# Shaping a minibinder against a Bradyrhizobium DUF465 protein

The binder covers a largely helical surface of the DUF465 domain-containing protein from Bradyrhizobium, where leucine, valine and aromatic side chains lie among charged ones.

Target sequence: MGTNEIVECIRPLLARFSEDEEVVRRLAATDGTFDALCHQYCRVTDLLKVYEAEADQEAEVEWLKKRRAGLEEQLLTRIEGYQPQ

Starting binder, 90 residues: SSEAVRAIIEVLKRVARADGEEAFEELVEAYKAAGMSKEELADFLMEYASSLRGFRAAARRFRASVTGETDDEDDIRLFLLEYRRAVASQ

Predicted structure:
Amino acid sequence: MGTNEIVECIRPLLARFSEDEEVVRRLAATDGTFDALCHQYCRVTDLLKVYEAEADQEAEVEWLKKRRAGLEEQLLTRIEGYQPQ
Amino acid sequence: SSEAVRAIIEVLKRVARADGEEAFEELVEAYKAAGMSKEELADFLMEYASSLRGFRAAARRFRASVTGETDDEDDIRLFLLEYRRAVASQ
């Protein structure tokens, strides 16, 4: 997944918390853990759309929502802690 | 151990038919019993994935999670949700 796809995927999160897309591009390029967390966030978001559309998947949907919230916290912590080199 | 690895294989073969929570619990127990690191489990899933269409994509994404500082059991559950969806779409 390219950097542009990562930014597109997490843009609603960034807008909600008034965070800078440039920081995300920089972190995705230089911090392998941040890049991995972004990929996980995007995948959880895609799976949530799929499972929310299906009947009798309430437990799975709830777990995915909790997982996404945890990933959001980790992403925002790293974004807010970013120090330019 | 080879017994724990065999148990992992058996869960993967049955995942589409098993209760989702039961399959998750069985895979986590087998993982713990095998004494594998997350990276070793990821390598195992990648090797096993060669034979199943949707499984390869799920295994690759689990492999990518090794560097993410995320919980092993959470990533195993995500893998199963992804794999179950991929199998159902075939």

The binder's helix 5 lies across the target's V44, L47, Y51 and W63, flanked by R43, E60 and R67. Helix 4 and the following loop reach toward the target's R43 and T33. All structures and outcomes here are predictions from a model, and real binding may differ.

Each round alters the best design so far and is compared with it. Substitutions are always in the binder.

## Round 1: L81H

L81, in helix 5, nestles among the target's Y51, E60, W63 and L64, with a backbone hydrogen bond to Y51. With histidine here, the model finds binding about as likely, and leucine stays. H81 hydrogen-bonds to Y51 and trades L64 for L47, suggesting that a polar ring can also fill this site.

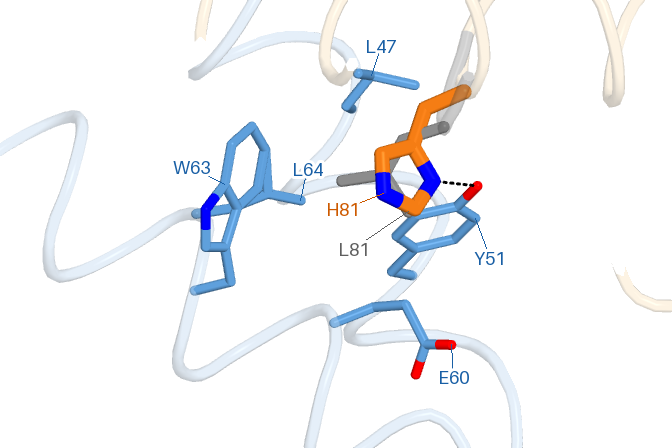
L81H beside the target's L47, Y51, E60, W63 and L64, with the old side chain gray, the new one orange and target residues blue. These views use one predicted model apiece and draw its polar contacts as dashes; only those that persist from model to model count as bonds in the text.

## Round 2: E82R

Next along the helix, E82 forms a salt bridge with the target's R43 and touches L47. The arginine variant is far less likely to bind, by the model, and is dropped. It has no reliable placement from which to read contacts, but a positive charge facing R43 plausibly turns attraction into repulsion.

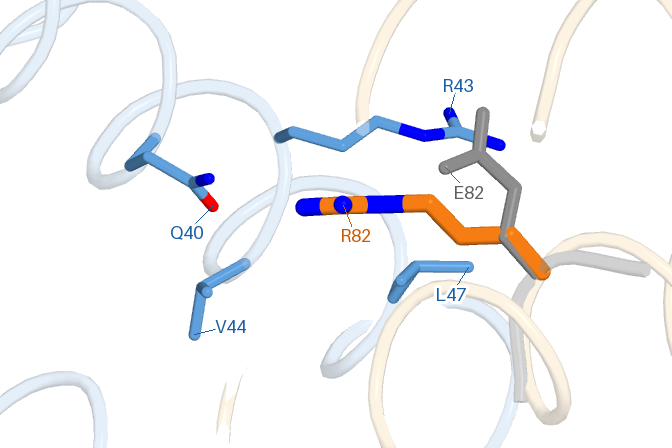
E82R overlaid on the earlier design's pose, with the target's Q40, R43, V44 and L47.

## Round 3: E82K

Lysine now replaces the same glutamate, the partner of the target's R43. This too is expected to hurt greatly, so E82 remains. Again the model cannot settle on a bound arrangement. Similar results from differently shaped bases point to charge as the cause.

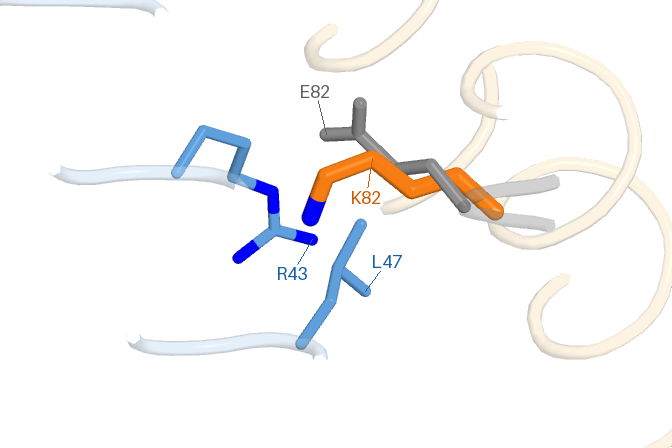
E82K overlaid on the earlier design's pose, with the target's R43 and L47.

## Round 4: G68P

G68, in the loop before helix 5, only grazes the target's T33, A36 and L37. Proline is expected to help, and this becomes the best design so far. P68 makes no lasting target contact, but the binder's S65 now meets H39 and hydrogen-bonds through its backbone to Q40. The binder's T67 and E69 lose their polar links to T33 and R78, respectively. Proline restricts the backbone, so it may hold the loop in a more suitable shape.

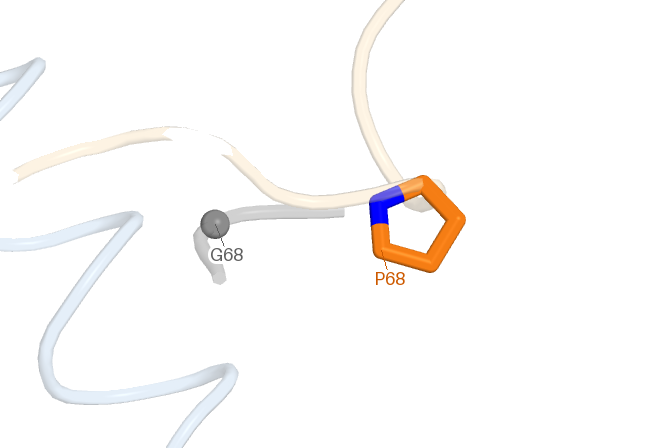
G68P, with the old binder overlaid on the new pose and no target residue near enough to draw.

## Round 5: V66Y

V66, in the same loop, just brushes the target's A36. Tyrosine makes binding less likely, by the model, and is set aside. The ring gains no new partner, while the binder's S65 stops resting against Q40. Its bulk may disturb the loop.

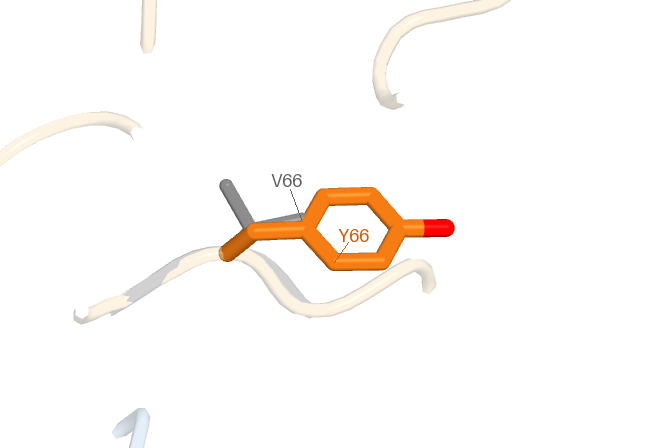
V66Y, with no target residue near enough to draw.

## Round 6: A88R

A88, near the end of helix 5, has no consistent target contact. Arginine leaves the prediction essentially unchanged and is not kept. It only skims the target's Q57, while the binder's R85 gains contact with L47 and loses its salt bridge to E54.

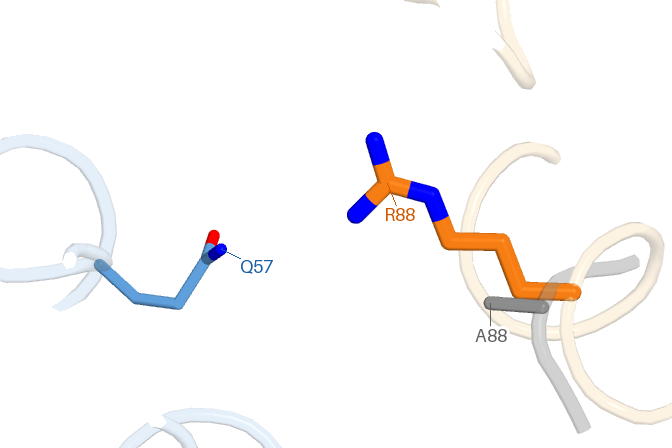
A88R beside the target's Q57.

## Round 7: D74N

D74, in helix 5, rests against the target's W63 and R67. The model sees little difference with asparagine, and aspartate stays. N74 keeps these contacts, although the binder's D75 loses its salt bridge to R67. Charge at position 74 appears dispensable.

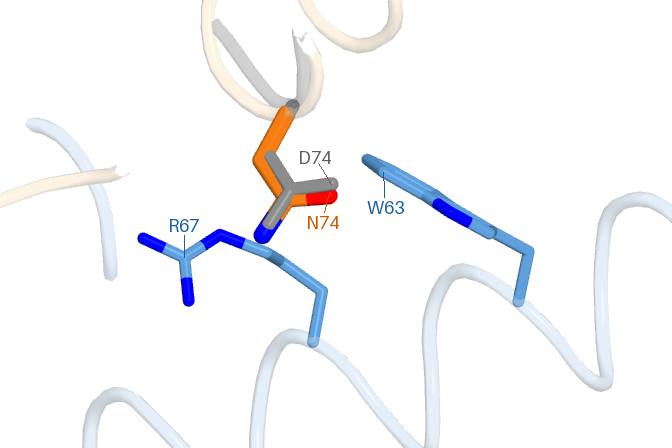
D74N beside the target's W63 and R67.

## Round 8: S2P, A64R, E82D and R85H

S2, in helix 1, is away from the interface, and A64, in helix 4, touches the target's H39. E82 pairs with R43 and touches L47, while R85 lies against V50 and Y51 and pairs with E54.

The combination is more likely to bind, by the model, and all four substitutions carry forward. R64 keeps H39 and adds a salt bridge to the target's D35. The shorter D82 holds R43 but leaves L47, H85 sits against L47 and V50, and P2 makes no contact. The added charge pair or a closer fit of helix 5 could contribute, but this round cannot separate them.

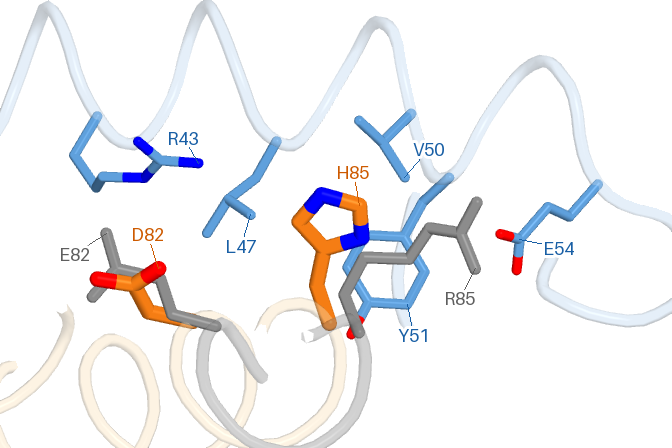
R85H and E82D with the target's R43, L47, V50, Y51 and E54.

## Round 9: V66M, E69T, D75N and D82S

In the loop, V66 grazes the target's A36, while E69 touches T33 and makes a backbone hydrogen bond to Q74. In helix 5, D75 bonds to Q40 and R67, and D82 pairs with R43.

Together, these substitutions are expected to hurt badly, and none is kept. M66 and T69 make only glancing contacts. N75 and S82 hydrogen-bond to Q40 and R43, respectively, but their salt bridges are gone. Removing acids opposite the target's arginines is a likely cause, though no single substitution can be blamed.

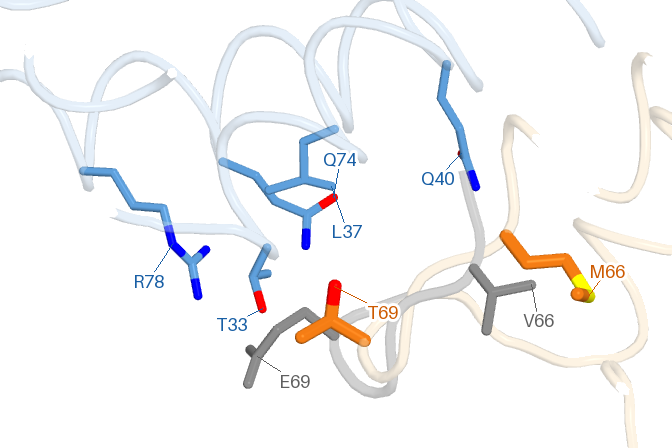
E69T and V66M with the target's T33, L37, Q40, Q74 and R78.

## Round 10: F55H

F55, in helix 4, has no lasting contact with the target. Histidine makes binding more likely, by the model, giving a new best design so far. H55 also stays clear of the target, so the contacts do not explain the gain.

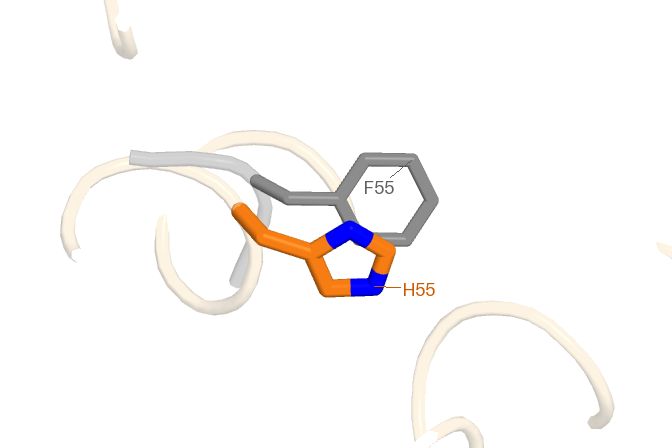
F55H, with no target residue near enough to draw.

## Round 11: D74A

In the current design, D74 touches the target's W63 and forms a salt bridge with R67. Alanine is expected to make little difference and is not adopted. A74 only leans on R67. As with asparagine, the acid seems optional, perhaps because the binder's D75 lies nearby.

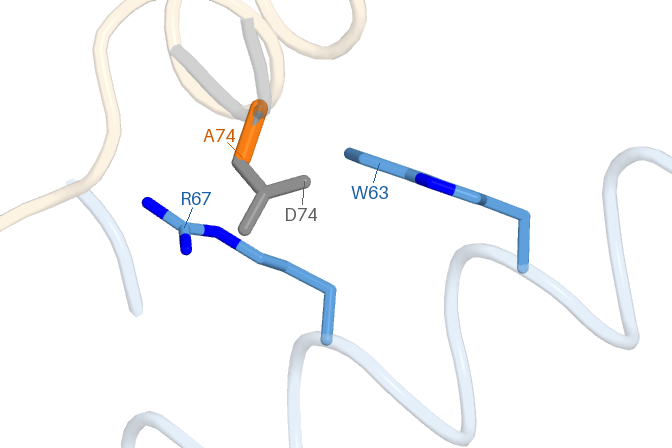
D74A beside the target's W63 and R67.

## Round 12: A34G

The binder's A34 sits in helix 2, off the interface. Glycine is expected to hurt, so alanine remains. G34 has no target contact either, but glycine tends to destabilize helices and may loosen the fold.

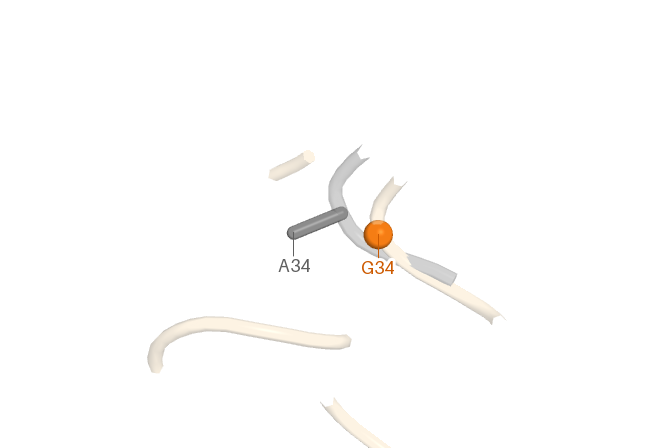
A34G, with no target residue near enough to draw.

## Round 13: A88R

A88 still has no regular partner on the target when arginine is tried in this newer background. Predicted binding again hardly moves, and alanine stays. R88 finds no stable contact, suggesting that it lies beyond the useful surface.

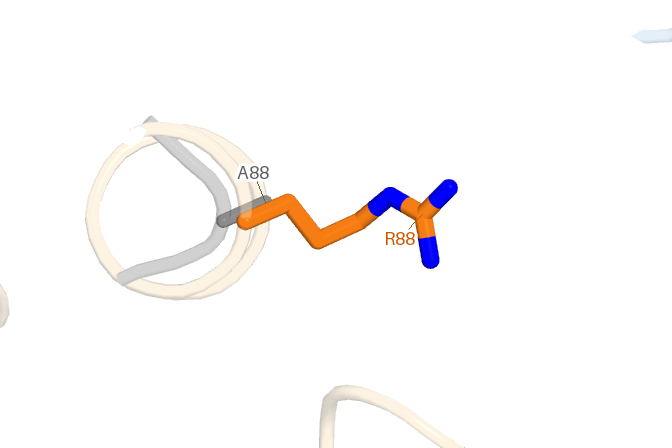
A88R, with no target residue near enough to draw.

## Round 14: D82E

D82, paired with the target's R43, returns to the starting glutamate. The model rates this variant less likely to bind, so aspartate is retained. E82 keeps the salt bridge and regains L47, while the binder's L78 shifts from Q40 to R43. With charge unchanged, length seems to matter: the shorter acid may seat helix 5 better in this background.

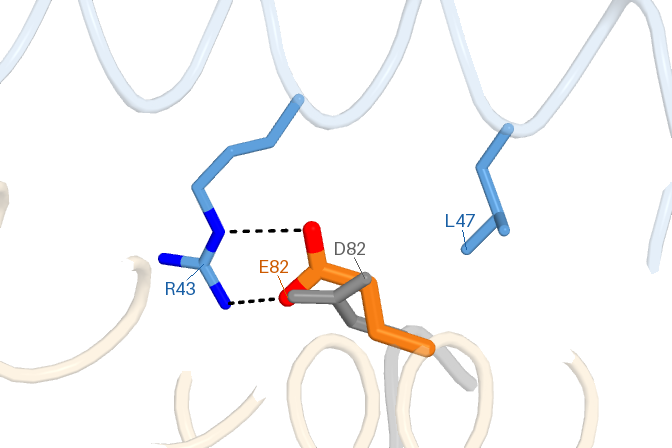
D82E beside the target's R43 and L47.

## Round 15: R56K

R56, in helix 4, does not engage the target. Lysine is expected neither to help nor to hurt, and is not carried forward. K56 preserves the charge and likewise makes no contact.

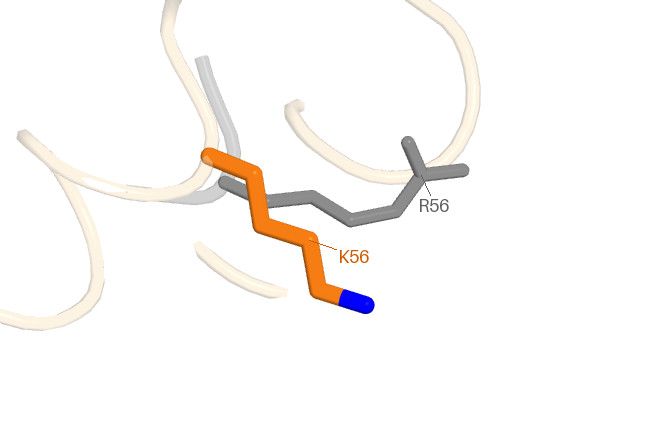
R56K, with no target residue near enough to draw.

## Round 16: F24L, V28I, A30V and D75A

F24, V28 and A30 lie in helix 2, away from the target, while D75 forms a salt bridge with the target's R67. This set lowers the modelled likelihood of binding and is dropped. None of the new side chains holds a target contact. The lost salt bridge may be responsible, but so may altered packing within the binder.

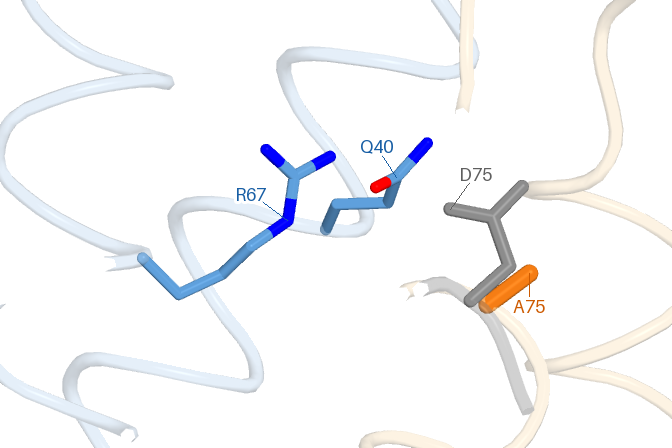
D75A with the target's Q40 and R67.

## The resulting design

The overall best comes from round 10 and carries S2P, F55H, A64R, G68P, E82D and R85H. By the model, it is far more likely to bind than the starting design, and its interface is predicted with confidence.

Final sequence: SPEAVRAIIEVLKRVARADGEEAFEELVEAYKAAGMSKEELADFLMEYASSLRGHRAAARRFRRSVTPETDDEDDIRLFLLDYRHAVASQ

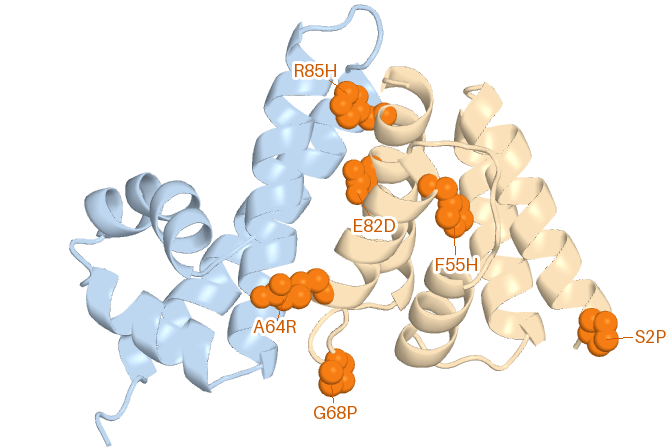
The whole final complex, with the target pale blue, the binder pale orange and side chains that differ from the start as orange spheres.

## What this target wants

The predictions favor a helix with nonpolar residues at its center and charged partners around them. The binder's L78 and L81 cover the target's V44, Y51, W63 and L64, with histidine tolerated at 81. H85 covers L47 and V50, while R84 and R64 pair with the target's E60 and D35, though these were not tested individually.

The clearest preference is for an acid at binder position 82, facing the target's R43, with aspartate ahead of glutamate in the later design. D75 opposite R67 looks worth keeping, although it was only changed alongside other residues. Positions 56, 74 and 88 tolerate the substitutions tried.

The model also favors proline at loop position 68 and histidine at 55, neither in steady contact with the target. It argues against tyrosine at 66, glycine at helical position 34 and, most strongly, a positive charge at 82.